The target is the allophanate hydrolase C-terminal domain-containing protein from Streptomycetaceae.

Target sequence: MPRIFFNGQAMVGGPFHAKVADALIGPARTAPGYRFFSIDHSGGTDVCPGLLPDPTVDTAIEGELYDISLERLRDDVLPGEPRELELGVITLEDGSACFSMLLARGEAERGVHREITHHGGWRAYLATLGRTA

Starting binder sequence: SKELAKIVEGKSDEEIAEEAKKLKEEKGYDSRNAEKYFELMNEMSDEEIEEFLDLLSLEGIEYVLIGMLDYAAENPDKIKENRRVLELVAERL

The structures and effects described here are predictions from a structural model and have not been verified by experiment.

## Variant 1

Within the binder, changing Asp30 to Pro, Arg32 to Phe and Asn33 to Glu increases predicted affinity for the target. In this loop, Glu33 hydrogen-bonds to target Tyr34 and Thr91, where Asn33 only grazed target Val89. Phe32 gives up arginine's contact with target Pro55, and Pro30 makes no steady contact. Elsewhere, binder Leu56 and Ser57 engage target Glu86. The new hydrogen bonds may explain the gain, and this variant becomes the parent.

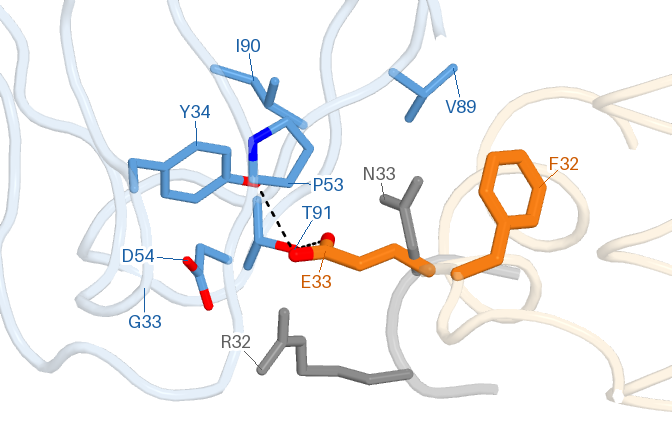
Asn33 to Glu and Arg32 to Phe near target Tyr34, Pro53 and Thr91, with old side chains gray, new ones orange and target residues blue. In every panel, a dashed line is a polar contact in that particular model; some don't hold up in repeat predictions, and the text doesn't count them.

## Variant 2

Against the target, Pro30 to Lys, Tyr37 to Arg and Glu48 to Arg make for a much worse predicted binder. Tyr37, in helix 3, lies over target Gly88 and Val89 and hydrogen-bonds to the Val89 backbone. Arginine keeps only the packing against Val89, suggesting that this strand suits a flat ring. Binder Arg48 gains a salt bridge to target Glu71, evidently not enough to compensate, while Lys30 stays off the interface.

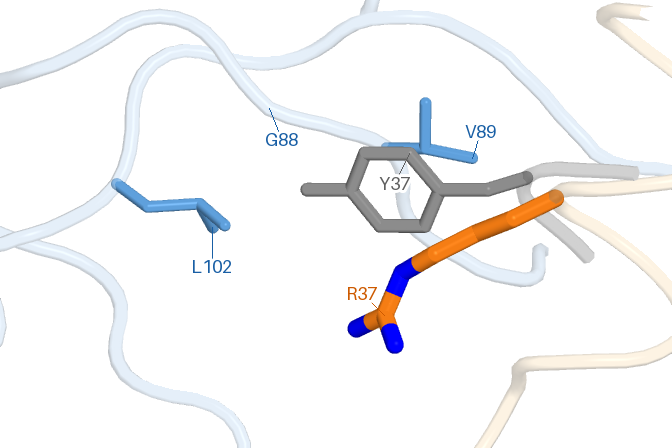
Tyr37 to Arg beside target Gly88 and Val89.

## Variant 3

As far as binding the target goes, combining Glu33 to Met, Phe52 to Glu and Ser57 to Gly is predicted to be highly detrimental. No reliable bound arrangement emerges, so only the old contacts offer clues. Phe52, in helix 4, rests against target Leu87 and Phe99, where burying a carboxylate would probably be costly. The side chains that hydrogen-bond to target Tyr34, Thr91 and Glu86 are also removed.

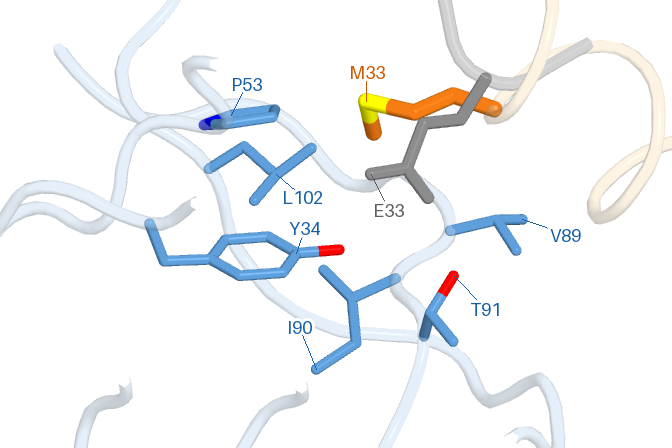
Glu33 to Met, overlaid on the parent's pose, near target Tyr34 and Thr91.

## Variant 4

Changing Tyr29 to Asp, Lys36 to Ala and Gly60 to Lys raises the binder's predicted affinity. Lys60, in helix 5, forms a salt bridge with target Glu86, as binder Leu56 and Ser57 let go of that residue. Ala36 only brushes the target, surrendering lysine's packing against Thr91 and Ala97 and its hydrogen bond to the Gly95 backbone. Binder Phe52 now reaches target Leu70, and Asp29 makes no steady contact. The charge pair and a less crowded helix 3 may both help. This variant is the new parent.

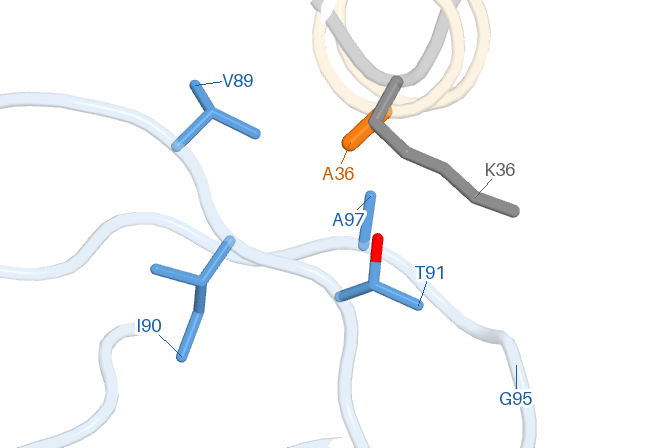
Lys36 to Ala facing target Thr91, Gly95 and Ala97.

## Variant 5

Ile7 to Val, Ser31 to Ala and Glu33 to Lys yield a better binder in the model. Lys33 lies against target Pro55, replacing glutamate's contacts with target Tyr34 and Pro53. Ala31 skims the same target loop, and Val7 is off the interface. Binder Phe52 adds target Val89 to its contacts, while binder Glu51 loosens from target Leu70. A slightly altered fit may be responsible, though the contacts single out no cause. All three substitutions carry forward into the parent.

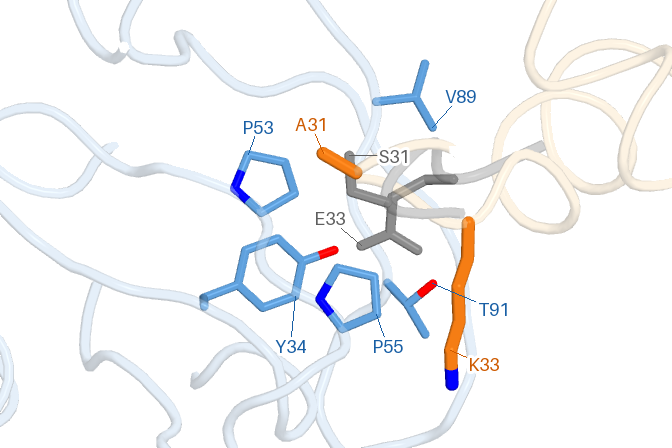
Glu33 to Lys and Ser31 to Ala near target Tyr34, Pro53 and Pro55.

## Variant 6

For binding, Lys33 to Phe, Ala36 to Asn and Leu40 to Tyr are together expected to be very harmful. Leu40, in helix 3, nestles among target Pro2, Val89, Ala97, Cys98 and Phe99. Tyrosine loses Pro2 and hydrogen-bonds to the target's Arg3 backbone. Phe33 spreads across the target's Tyr34 and Pro53, and Asn36 hydrogen-bonds to target Thr91. Despite these additions, binder Phe52 loses target Val89, so the extra bulk may prevent close seating.

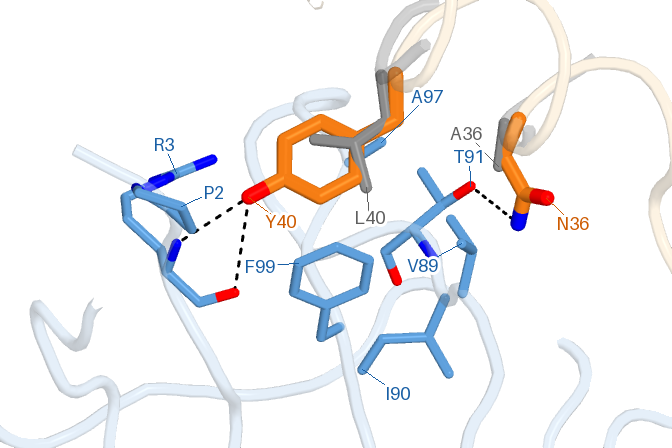
Leu40 to Tyr and Ala36 to Asn near target Arg3, Val89, Thr91 and Phe99.

## Variant 7

Within the binder, Ala36 to Leu, Glu39 to Phe and Lys60 to Gln sharply decrease predicted affinity. Leu36 presses against target Val89, Ile90 and Thr91, but Phe39 loses glutamate's contact with target Ala97. Gln60 trades the salt bridge to target Glu86 for a hydrogen bond to the target's Leu87 backbone. Binder residues 32, 33 and 37 also shed contacts, as might happen if leucine props helix 3 away from the strand.

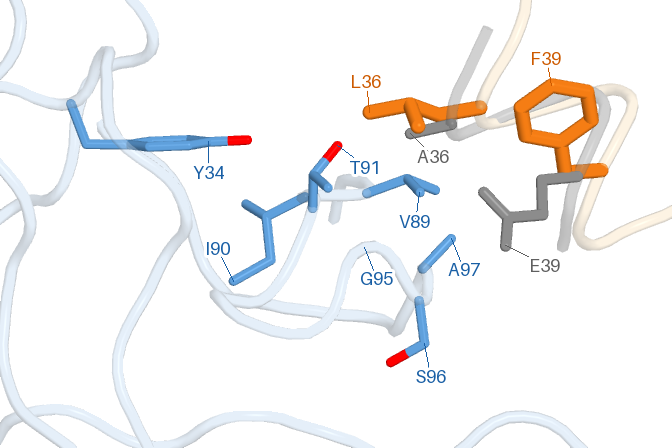
Ala36 to Leu and Glu39 to Phe beside target Val89, Thr91 and Ala97.

## Variant 8

Against the target, Ala31 to Ile, Phe32 to Leu and Met44 to Val make for a far poorer predicted binder. In the parent, Phe32 has settled onto target Pro53, and Met44, just after helix 3, reaches target Pro2 and Phe99. Neither smaller replacement holds a steady contact, and Ile31 merely grazes the target. Binder Phe52 also loses target Leu70. Hydrophobic character alone seems insufficient without the necessary reach.

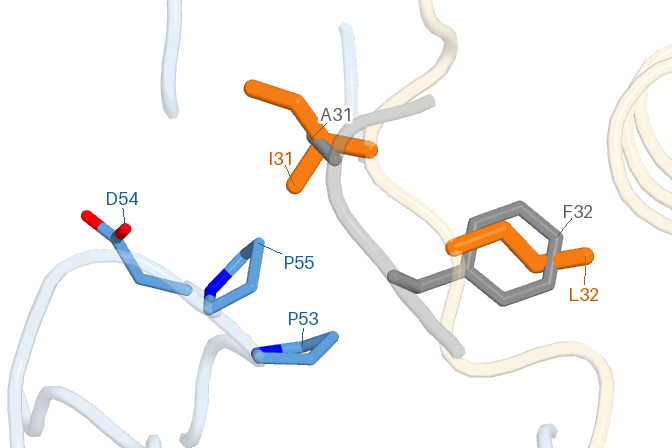
Ala31 to Ile and Phe32 to Leu near target Pro53, Asp54 and Pro55.

## Variant 9

As far as binding goes, Tyr37 to Gln, Leu40 to Phe and Leu55 to Ala are predicted to be severely detrimental, and the model cannot place the binder with confidence. Glutamine removes the ring over target Gly88 and Val89, and phenylalanine may crowd the site that leucine fills. Alanine is probably too short to replace Leu55 against target Arg74, Leu78 and Leu87. Their separate shares of the damage are unknown.

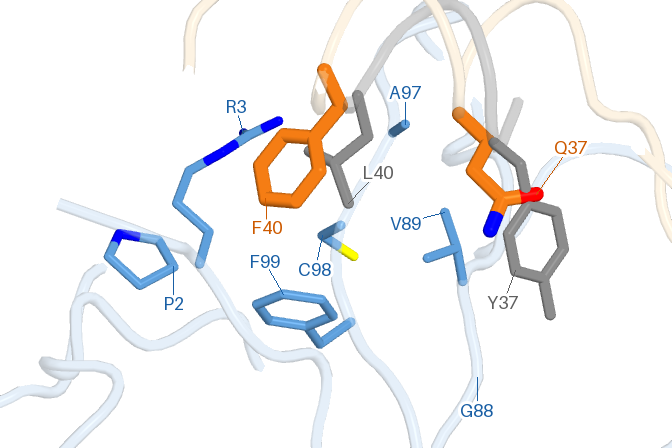
Leu40 to Phe and Tyr37 to Gln near target Pro2, Gly88, Val89 and Phe99.

## Variant 10

The changes Ala31 to Ser, Glu39 to Ala and Leu69 to Ile lower the binder's computed affinity. Ser31 retains only a glancing contact with target Pro55, and neighboring binder Phe32 slips off target Pro53. Ala39 scarcely reaches target Ala97, which the longer glutamate lies against. Position 69, in helix 5, has no steady target contact either way. Thinner packing at the interface's edge is a plausible explanation.

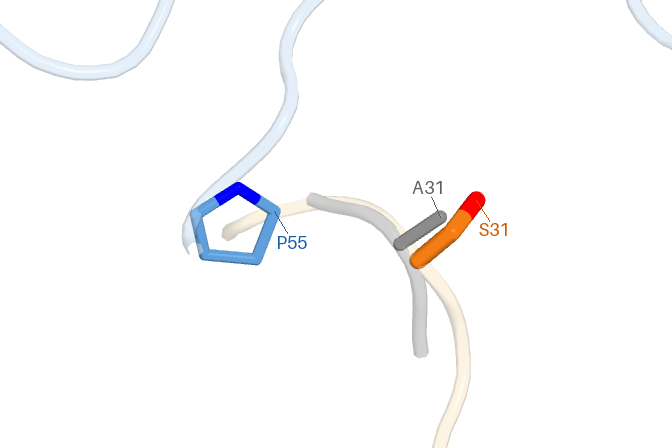
Ala31 to Ser beside target Pro55.

## Variant 11

Ala36 to Phe, Leu55 to Phe and Lys60 to His produce a much weaker binder in the model. Phe55 meets the same target residues as leucine, and Phe36 leans on target Thr91. His60 hydrogen-bonds to target Glu86 without a salt bridge, although binder Glu51 gains one with target Arg74. Binder Lys33, Tyr37 and Phe52 all lose contacts, suggesting that the larger rings disturb the overall fit.

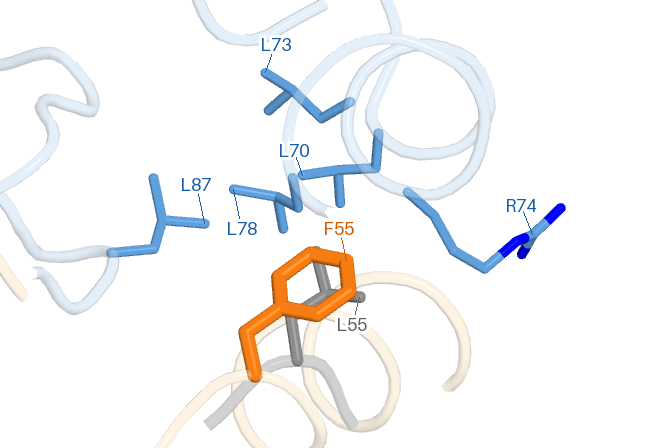
Leu55 to Phe among target Arg74, Leu78 and Leu87.

## Variant 12

For target binding, Ala36 to Arg, Glu48 to Asp and Glu51 to Ser are expected to be detrimental. Arg36 recovers the contacts of the original lysine, including the hydrogen bond to the target's Gly95 backbone. Asp48 and Ser51, in helix 4, remain at the fringe of target Leu70. Meanwhile, binder Phe32 and Lys33 leave the target's prolines, and binder Phe52 leaves target Val89. A long side chain at 36 may gain local contacts at the expense of others.

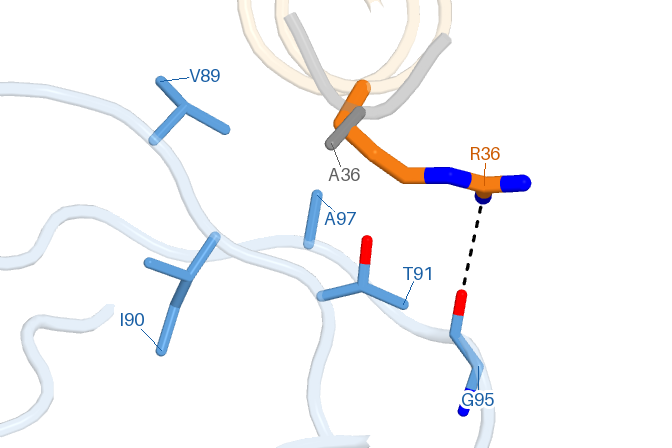
Ala36 to Arg near target Thr91, Gly95 and Ala97.

## Variant 13

Within the binder, Lys33 to Arg, Ala36 to Val and Lys60 to Arg greatly reduce predicted affinity. Both arginines preserve their predecessors' contacts, with target Pro55 and Glu86 respectively, salt bridge included. Val36 sits more firmly against the target's strands, while binder Phe52 loses target Val89. The contacts do not explain so large a drop, though branched valine is less favorable in a helix than alanine.

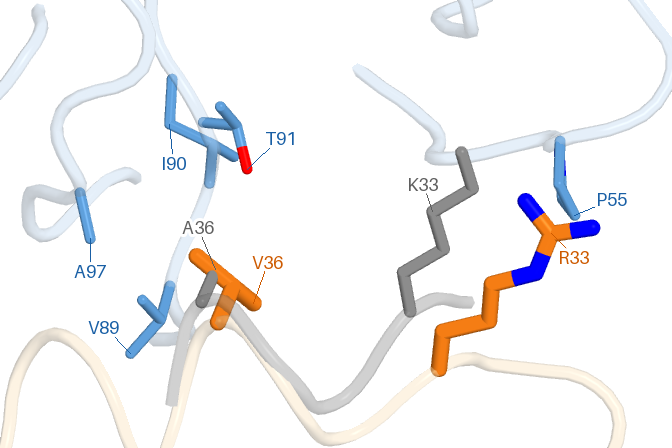
Ala36 to Val and Lys33 to Arg near target Pro55, Val89 and Thr91.

## Variant 14

Against the target, Ala20 to Leu, Phe32 to Glu and Glu39 to Lys make for a worse predicted binder. Glu32 loses the contact with target Pro53, and binder Lys33 comes off target Pro55. Lys39 exchanges packing against target Ala97 for a hydrogen bond to the target's Gly95 backbone. Leu20, in helix 2, is off the interface. Aromatic rings pair well with proline, so losing Phe32 may account for part of the decline.

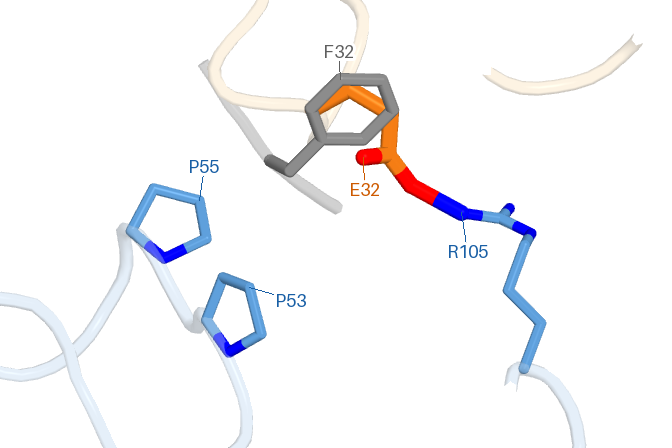
Phe32 to Glu near target Pro53, Pro55 and Arg105.

## Variant 15

As far as binding the target goes, Tyr37 to Trp, Glu39 to Leu and Leu55 to Asp are computed to be strongly detrimental. Trp37 still covers target Gly88 and Val89 but lacks tyrosine's backbone hydrogen bond. Asp55 keeps contact with target Arg74 yet loses target Leu78 and Leu87, a nonpolar pair ill suited to a charge. Leu39 only skims the target, and binder residues 32, 33 and 52 lose contacts too.

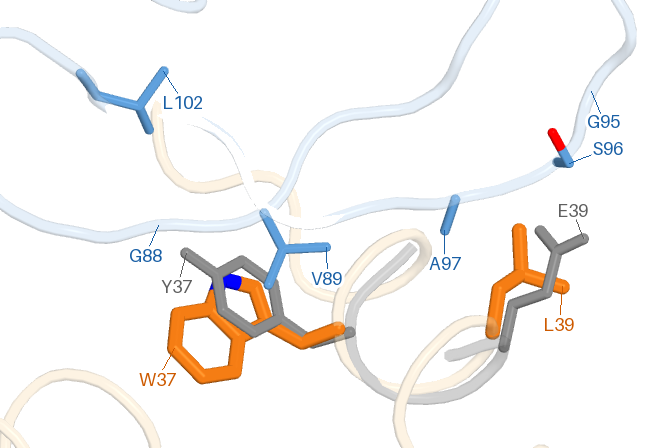
Tyr37 to Trp and Glu39 to Leu near target Gly88, Val89 and Ala97.

## Variant 16

Changing Glu48 to Arg, Glu51 to Arg and Phe52 to Leu substantially decreases the binder's predicted affinity. Leu52 keeps target Leu70 and Phe99 but no longer reaches target Leu87 and Val89, probably leaving this hydrophobic patch underfilled. Arg51 stays peripheral. Arg48 forms a salt bridge with target Glu71, which, as in variant 2, does not rescue the combination.

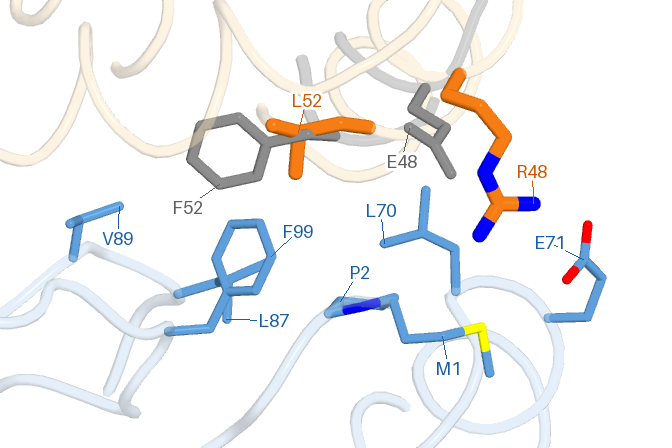
Phe52 to Leu and Glu48 to Arg near target Leu70, Glu71, Leu87 and Phe99.

## What the target favors

The best design is variant 5, with a confidently modelled interface and far better predicted binding than the starting binder. It carries Ile7 to Val, Tyr29 to Asp, Asp30 to Pro, Ser31 to Ala, Arg32 to Phe, Asn33 to Lys, Lys36 to Ala and Gly60 to Lys.

Final binder sequence: SKELAKVVEGKSDEEIAEEAKKLKEEKGDPAFKAEAYFELMNEMSDEEIEEFLDLLSLEKIEYVLIGMLDYAAENPDKIKENRRVLELVAERL

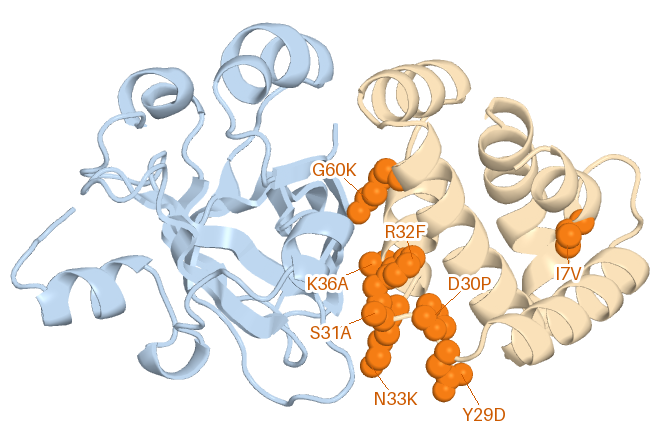
The final complex, with the target pale blue, the binder pale orange and side chains that differ from the start as orange spheres.

Because substitutions always come in groups, preferences at single positions are inferences. The predictions favor keeping the binder's original hydrophobic center. Leu40 and Met44 cover the patch around target Pro2 and Phe99, Phe52 spans target Leu70, Leu87, Val89 and Phe99, and Leu55 and Leu56 meet target Leu87. Tyr37 supplies both a ring over target Gly88 and a hydrogen bond to the target's Val89 backbone.

Around this center, the predictions favor small alanines at binder positions 31 and 36, an aromatic ring at 32 against target Pro53, and lysines at 33 and 60 for target Pro55 and Glu86. Binder Glu39 rests on target Ala97, and binder Tyr63, never varied, on target Arg105.

They argue against enlarging position 36, placing rings at 40 or 55, replacing Tyr37, shortening 44, 52 or 55, and putting acidic side chains into the hydrophobic center. In these models, an added hydrogen bond or salt bridge does not make up for disturbing that central fit.